# Editing a nanobody against a bacterial cupin

Target, a bacterial cupin domain-containing protein: MLREILTDRSDVLVRRVVLEPGEAMPWHTDPCRRFTVVVRGERIAIEFRDSGERITVPVHPGLADWDEPDPRVHRAVNDGTVPYEEVVLFFRDPPGCDPQPEHPGSA

Starting binder, a nanobody (VHH): QVQLVESGGGLVQTGGSLRLSCAASGRDASRYVMGWFRQAPGKEREFVSSISSNGGRTFYANSVKGRFTISRDNAKNTVYLQMNSLKAEDTAVYYCAASSWGALGGTRRQLFNYWGQGTQVTVSS

Co-folded model of the target and the binder:
């Protein structure tokens, strides 16, 4: 997984992530409202740790929308055959609502 | 927290029309993907339609495409489902739902976090 911080301000954090086929993000929660932009990819799976559910969704370059906070521990997995790339803008309102890794230092 | 209240259900003849409304209340309700699911007796709850927070993306189950239209009015925090050319198989309880997953969660029931109590739609011949 490639992870790059593009901007880190008091009001917004902007993060780029690249997942190769089969790679997963760390388990985390999302306490911030965020805006997600898919740069490339074909399919992503969202896995919920506590329920064990796995939800596969198609994606495409230019798919973009708001994601509201979600307290469930989850991760994205690249379920496609090509790299998945996203840029996410995390809005720090309230302050301190950054993505919360299940294990400190794993985010 | 978002609270959802459906209205507009009722009895209608085949080929008729109904318009369902869902009033959303709570903090930042206009930021959620809004949608409709339905459940017929003895069946699983199924996706009908959804609309993105700003209205720019809409989704429809194949069984309702061309007959149903979803829309929203964010000034009133209300989502609408216009149901035309109704058929007997459209008979169900219709549930309004909201999802925190705007980019990914447009059609998958498991990504919808908030649900209304439902409104009955009955289509008779």
């Amino acid at each position: 997984m490639l992870r790059e911080i593009l901007t880190d301000r008091s009001d917004v954090l902007v993060r780029r992530v690249v997942l190769e086929p089969g790679e997963a993000m760390p388990w985390h929660t999302d306490p911030c409202r965020r805006f997600t932009v898919v740069v490339r990819g074909e399919r992503i799976a969202i896995e919920f740790r506590d329920s064990g559910e796995r939800i596969t969704v198609p994606v495409h370059p230019g798919l973009a929308d708001w994601d509201e906070p979600d307290p469930r521990v989850h991760r994205a997995v690249n379920d496609g055959t090509v790299p998945y790339e996203e840029v996410v803008l995390f809005f720090r309102d309230p302050p301190g609502c950054d993505p919360q890794p299940e294990h400190p230092g794993s985010a | 927290q978002v609270q959802l209240v459906e209205s507009g259900g009722g009895l209608v003849q085949t080929g008729g029309s109904l318009r369902l409304s869902c009033a959303a209340s709570g903090r930042d309700a206009s930021r959620y993907v809004m949608g409709w699911f339905r459940q017929a007796p003895g069946k699983e709850r199924e996706f009908v339609s959804s609309i993105s927070s700003n209205g720019g993306r809409t989704f429809y189950a194949n069984s309702v495409k061309g007959r149903f239209t979803i829309s929203r009015d964010n000034a009133k925090n209300t989502v609408y489902l216009q149901m035309n050319s109704l058929k007997a198989e459209d008979t169900a309880v219709y549930y309004c739902a909201a999802s925190s997953w705007g980019a990914l969660g447009g059609t998958r029931r498991q990504l919808f976090n908030y649900w209304g109590q439902g409104t009955q739609v009955t289509v008779s011949s």

The site combines strands and loops. The target's strands offer the hydrophobic residues I44, I46, F48, I55 and V57, alongside a largely acidic stretch running from D65 to D70. The binder meets both mainly through CDR3, with further contacts from CDR1 and CDR2. Numbering is sequential along each chain and follows no antibody scheme.

All structures and binding effects here come from computation, not measurement. Each mutant is made by editing the best design so far, initially the starting binder.

## 1. S53H/G102K

Q: What happens with histidine at 53 in CDR2 and lysine at 102 in CDR3?

A: S53H/G102K is predicted to diminish binding greatly and is dropped. Binder S53 has no steady contact, whereas G102 hydrogen-bonds through its backbone to target W66 and D67. The mutant cannot be placed reliably on the target. A long side chain may obstruct the close approach that glycine allows, although the edits are not tested separately.

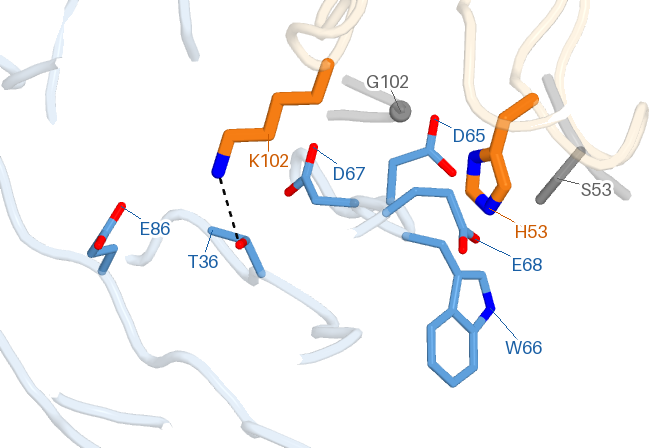
G102K and S53H near target D65, W66, D67 and E68, with old side chains in gray, new ones in orange and target residues in blue. The close-ups each come from a single predicted structure, whose polar contacts are dashed; the text goes by what most predictions agree on, which may be fewer bonds.

## 2. S52T/L111K

Q: How does the binder respond to threonine at 52 and lysine at 111?

A: Affinity is expected to fall sharply with S52T/L111K, which is discarded. Binder S52 makes no consistent contact, but L111 rests against target F48 and I55. No dependable binding geometry emerges for the mutant. Placing a charge on that hydrophobic surface is a plausible cause, though S52T may contribute.

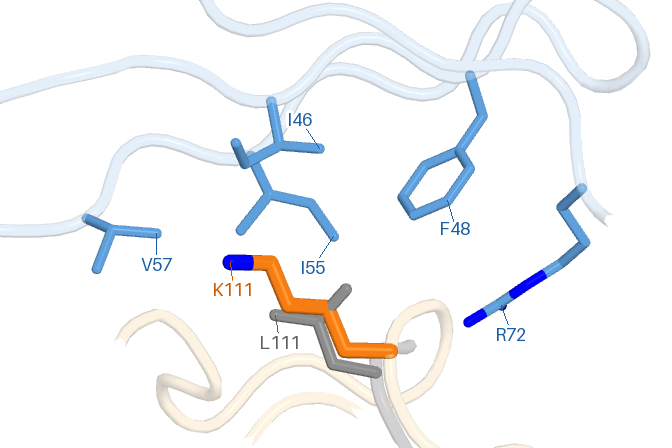
L111K beside target I46, F48, I55 and V57.

## 3. S100E/Q110N

Q: What follows from an acid at 100 and a shorter amide at 110?

A: S100E/Q110N is expected to reduce affinity severely, so the starting binder stays. Binder S100 pairs backbones with target E68 and hydrogen-bonds to D70. Binder Q110 touches target E53 and I55 and has a backbone hydrogen bond to R72. The mutant's placement is too uncertain to interpret, but the target's acidic loop may repel the new glutamate.

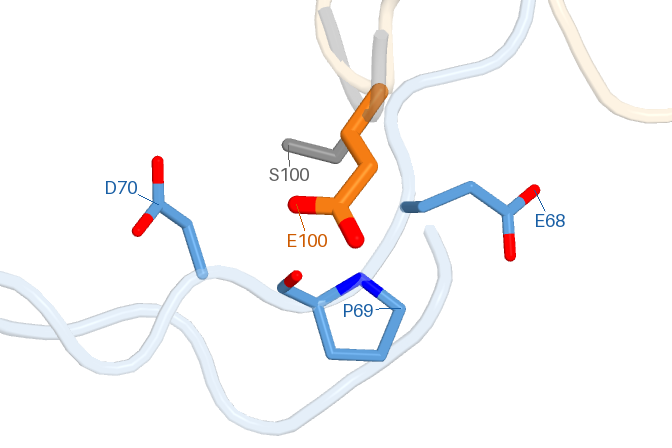
S100E beside target E68, P69 and D70.

## 4. S100R/L111I

Q: What about arginine at 100, together with isoleucine at 111?

A: S100R/L111I is predicted to diminish binding and is not kept. Binder R100 retains the contacts with target E68 but hydrogen-bonds to the P69 backbone instead of D70. Binder I111 trades target F48 for V57, and binder Q110 loses its bond to target R72. Either edit could be disturbing the fit.

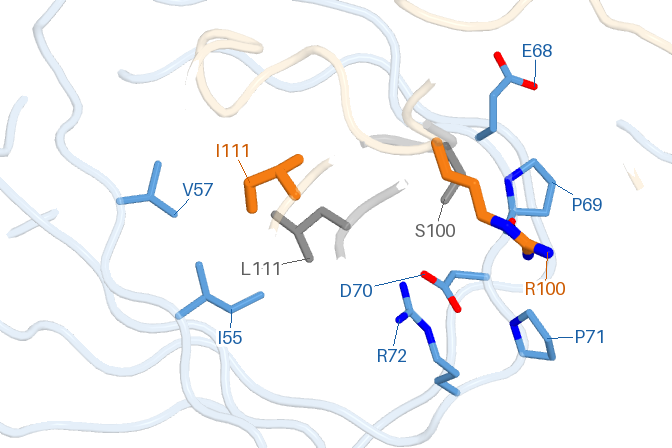
S100R and L111I with target I55, V57, E68, P69 and D70.

## 5. W101V/N113R

Q: How do valine at 101 and arginine at 113 fare?

A: Reduced affinity is expected for W101V/N113R, and neither edit is retained. Binder W101 lies against target I46 and H74 and hydrogen-bonds to D70, while valine only grazes this area. Binder R113 gains contact with target P71, and other contacts come and go, with binder R57 losing its salt bridge to target D65. The gains probably cannot replace the large tryptophan ring.

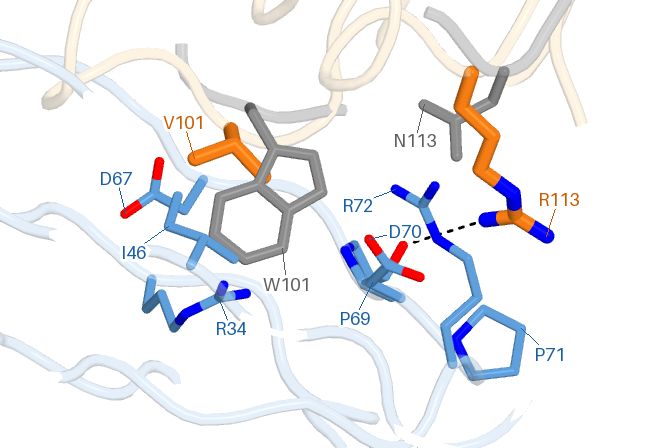
W101V and N113R among target I46, D67, D70 and P71.

## 6. R31E

Q: What does reversing the charge at 31 in CDR1 do?

A: R31E is predicted to diminish binding, so arginine stays. Binder R31 touches target R33 and E68, close to the like charge of R33. Glutamate forms a salt bridge with target R33 but apparently just moves the repulsion to E68. Despite new hydrogen bonds elsewhere, binder R57 and S100 also lose their bonds to target D65 and D70, respectively.

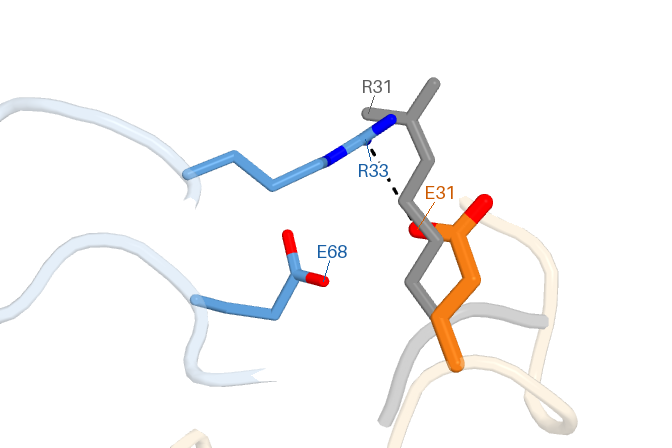
R31E with target R33 and E68.

## 7. Q110E

Q: Does it matter whether position 110 is an amide or an acid?

A: Q110E leaves predicted binding about the same and is not adopted. Glutamate keeps the contact with target I55, sits near the like charge of E53 and lacks the backbone bond to R72. These changes look unfavorable, yet carry no evident cost here.

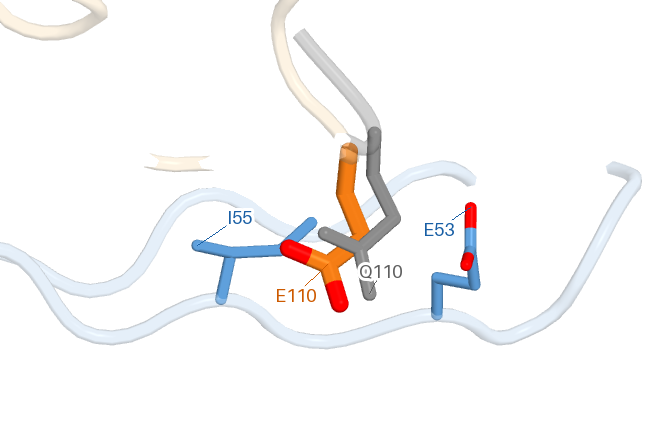
Q110E beside target E53 and I55.

## 8. R108F/R109E

Q: What if neighboring CDR3 arginines become phenylalanine and glutamate?

A: R108F/R109E is predicted to boost binding and becomes the best design so far. Binder R108 touches target I55 and hydrogen-bonds to the T56 backbone, whereas phenylalanine lies across target I55 and V57. Binder position 109 has no steady contact either way, and binder N113 gains a hydrogen bond to target D70. Altered packing or less positive charge could help, but neither edit can take sole credit.

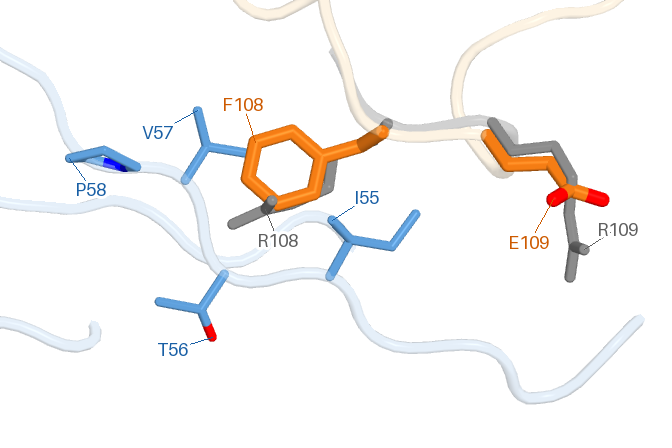
R108F and R109E near target I55, T56 and V57.

## 9. Y32S/N113I

Q: What is the effect of serine at 32 with isoleucine at 113?

A: Y32S/N113I is expected to reduce affinity and is set aside. Binder Y32 leans on target E68, which serine scarcely reaches. Isoleucine's side chain cannot reproduce the hydrogen bond from binder N113 to target D70, and binder W101 loses a contact with target F48. Both edits remove plausible support.

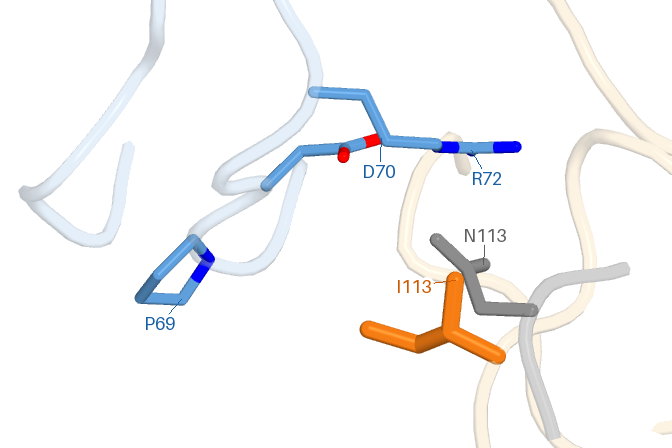
N113I near target P69, D70 and R72.

## 10. S100Q

Q: How does a neutral glutamine behave at 100?

A: S100Q alone is predicted to diminish binding greatly, so serine remains. Like arginine, glutamine keeps the contacts with target E68 but switches its hydrogen bond from D70 to the P69 backbone. Binder N113 also loses its bond to target D70. The results at 100 suggest that a short polar side chain suits this loop.

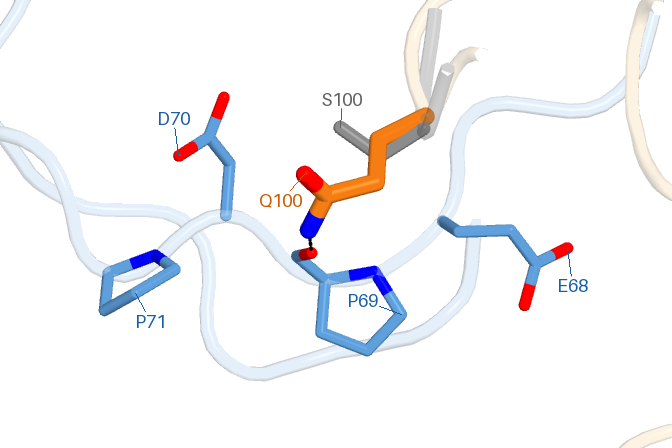
S100Q beside target E68, P69 and D70.

## 11. A103F

Q: What comes of adding an aromatic ring at 103?

A: Expected affinity is essentially unchanged by A103F, and the best design so far stands. Binder A103 at this stage touches target T36 and has a backbone hydrogen bond to D67. Phenylalanine keeps these, reaches target V38, L63 and A64, and pairs backbones with W66. Binder R31 also gains a salt bridge to target D93. The contacts do not explain the lack of benefit.

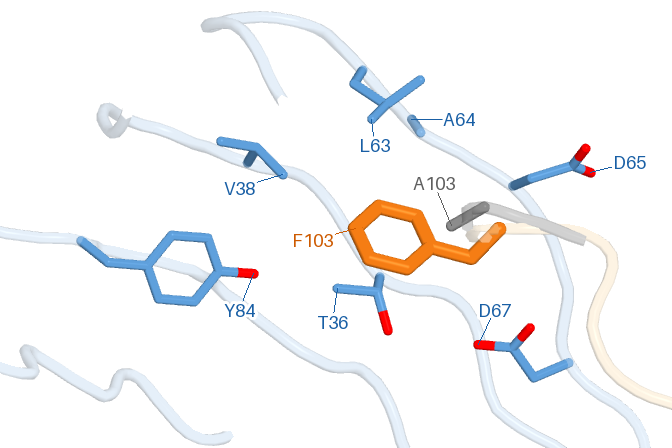
A103F among target T36, V38, L63 and A64.

## 12. F108Y/Q110E

Q: How does tyrosine at 108 combine with glutamate at 110?

A: Diminished binding is predicted for F108Y/Q110E, which is dropped. Binder Y108 meets target I55 and V57 as phenylalanine does. Binder E110 preserves glutamine's contacts but brings a negative charge near target E53. Since Q110E alone is neutral in the starting binder, the cost may come from the added hydroxyl, or from that charge in a binder now carrying E109.

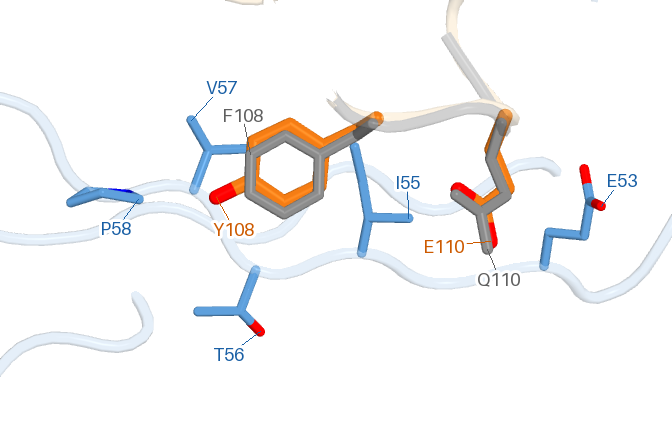
F108Y and Q110E with target E53, I55 and V57.

## 13. V33L

Q: What does a slightly larger hydrophobic residue at binder position 33 do?

A: V33L is expected to enhance affinity and is carried forward. Neither valine nor leucine touches the target consistently, so the contacts offer no explanation. An indirect effect on how the binder's loops sit is possible.

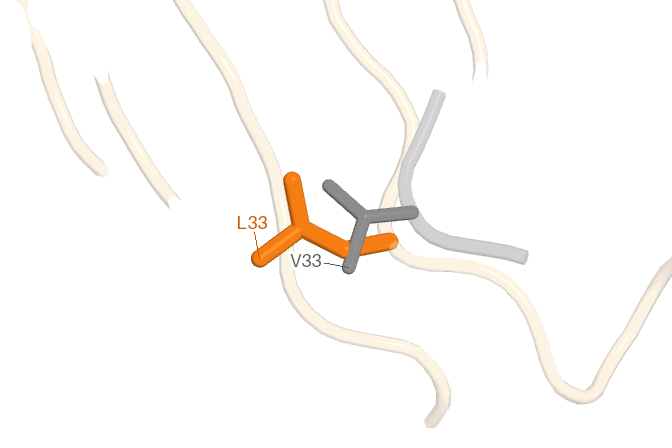
V33L, with no target residue close enough to be drawn.

## 14. L104G

Q: What happens when position 104 becomes glycine?

A: A large reduction in affinity is expected from L104G, and leucine is retained. Binder L104 nestles against target I44, I46 and V57. In the mutant the binder shifts, and glycine merely brushes target M1. Leucine probably anchors CDR3 on the hydrophobic strands, and glycine may also loosen the loop.

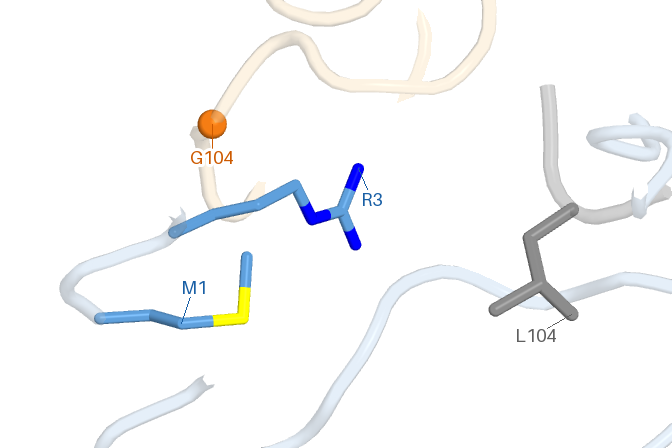
L104G near target M1 and R3, with the earlier binder superimposed on the mutant's pose.

## 15. D28M/A103F

Q: How does phenylalanine at 103 fare alongside methionine at 28?

A: D28M/A103F is predicted to boost binding, and both edits join the best design so far. Binder D28 gives up a salt bridge to target R33, and methionine finds no steady partner. Binder F103 spreads over target T36, V38, L63, A64 and D65 and adds backbone pairing with W66. That packing may help, but A103F alone is neutral in mutant 11, so the gain may depend on D28M or the V33L background.

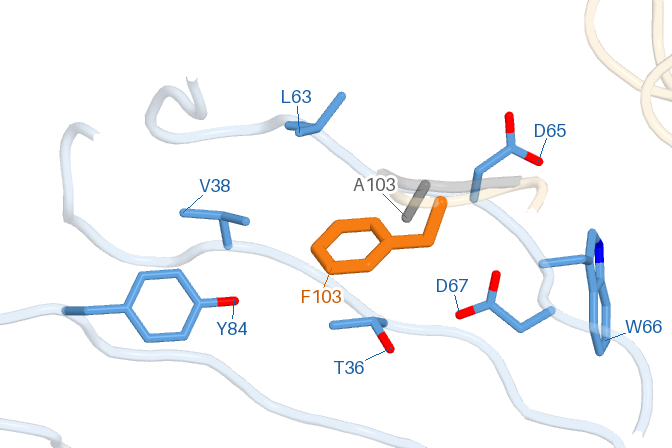
A103F with target T36, V38, L63, D65 and W66.

## 16. Y32L/G102R

Q: What results from leucine at 32 and arginine at 102?

A: Y32L/G102R is expected to reduce affinity sharply and is discarded. Binder L32 still touches target E68. Binder R102 hydrogen-bonds to target W66 and D67 and forms a salt bridge with E68, but glycine's backbone pairing with W66 is gone. Binder S100 loses its bond to target D70, and binder R57 its contact with target L63. As in mutant 1, bulk at 102 is the likely problem, though it is not isolated.

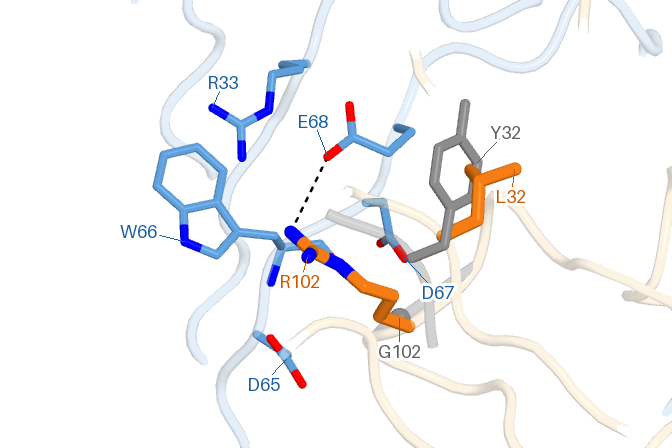
G102R and Y32L near target R33, W66, D67 and E68.

## 17. M28T/F108E

Q: What if 28 becomes threonine and 108 becomes glutamate?

A: Enhanced affinity is expected for M28T/F108E, making it the best design so far. Binder position 28 still lacks a steady contact. Binder E108 keeps target I55 but gives up V57, and binder R57 leaves target L63. These losses do not explain the gain, though the result suggests that 108 does not need an aromatic ring.

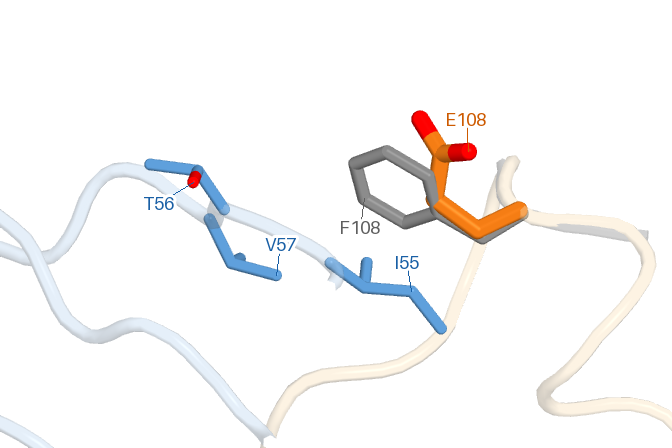
F108E beside target I55, T56 and V57.

## 18. R31G/Q110E

Q: How does glycine at 31 pair with glutamate at 110?

A: R31G/Q110E is predicted to diminish binding greatly and is not kept. Binder R31 by now forms salt bridges with target E68 and D93, which glycine cannot supply. Binder E110 keeps glutamine's contacts but again lies near the like charge of target E53. Losing arginine is a likely cause, consistent with mutant 6, although another acid beside binder E108 and E109 may add to the cost.

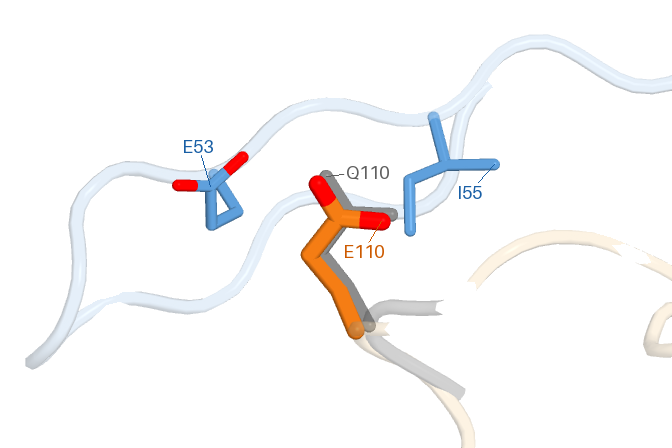
Q110E with target E53 and I55.

## 19. Q110I

Q: What does a branched hydrophobic side chain do at 110?

A: Q110I makes no appreciable difference to predicted binding, so glutamine stays. Isoleucine preserves the contacts with target E53 and I55 and the backbone bond to R72, and also reaches F48. The glutamine amide therefore seems dispensable.

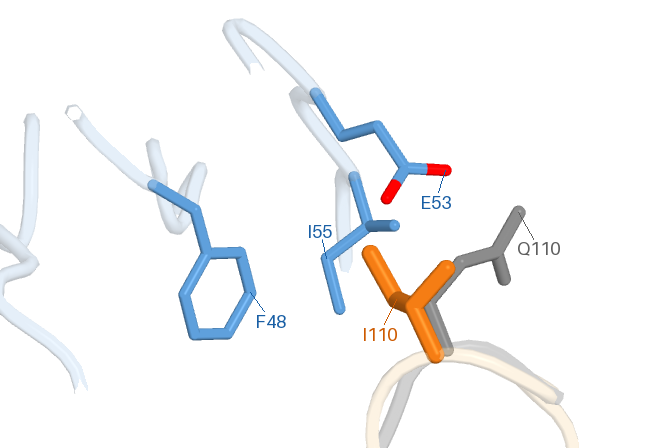
Q110I beside target F48, E53 and I55.

## The best design and what the target favors

Mutant 17 is the best overall. It carries D28T/V33L/A103F/R108E/R109E, which together are predicted to boost binding greatly over the start.

Final sequence: QVQLVESGGGLVQTGGSLRLSCAASGRTASRYLMGWFRQAPGKEREFVSSISSNGGRTFYANSVKGRFTISRDNAKNTVYLQMNSLKAEDTAVYYCAASSWGFLGGTEEQLFNYWGQGTQVTVSS

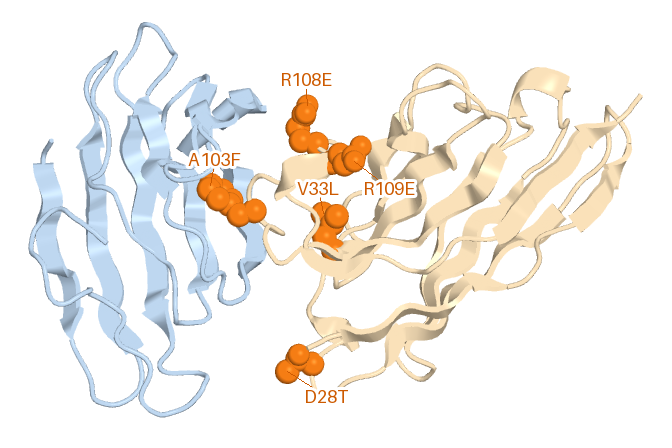
The whole final complex, with the target in pale blue, the binder in pale orange and side chains that differ from the start as orange spheres.

The predictions favor a CDR3 that fits closely along target W66 to D70. On the binder, this means a small hydrogen-bonding serine at 100, glycine at 102 for backbone pairing, and W101 and N113 as further partners for target D70. The target's hydrophobic strands favor substantial nonpolar side chains, most clearly binder L104, with W101 and L111 supported by paired edits. In CDR1, the models prefer arginine at 31, within reach of target E68 and D93, and retain binder Y32 against target E68.

Other binder positions look more permissive. Phenylalanine fits at 103, glutamine or isoleucine serves at 110, and the favored designs replace the arginines at 108 and 109. Leucine at 33 helps predicted affinity without a steady target contact.

The predictions argue against long side chains at binder positions 100 and 102, small ones at 101 and 104, lysine at 111, and an acid or glycine at 31. They favor preserving the backbone pairing, the bonds to target D70 and the hydrophobic anchor over simply adding contacts.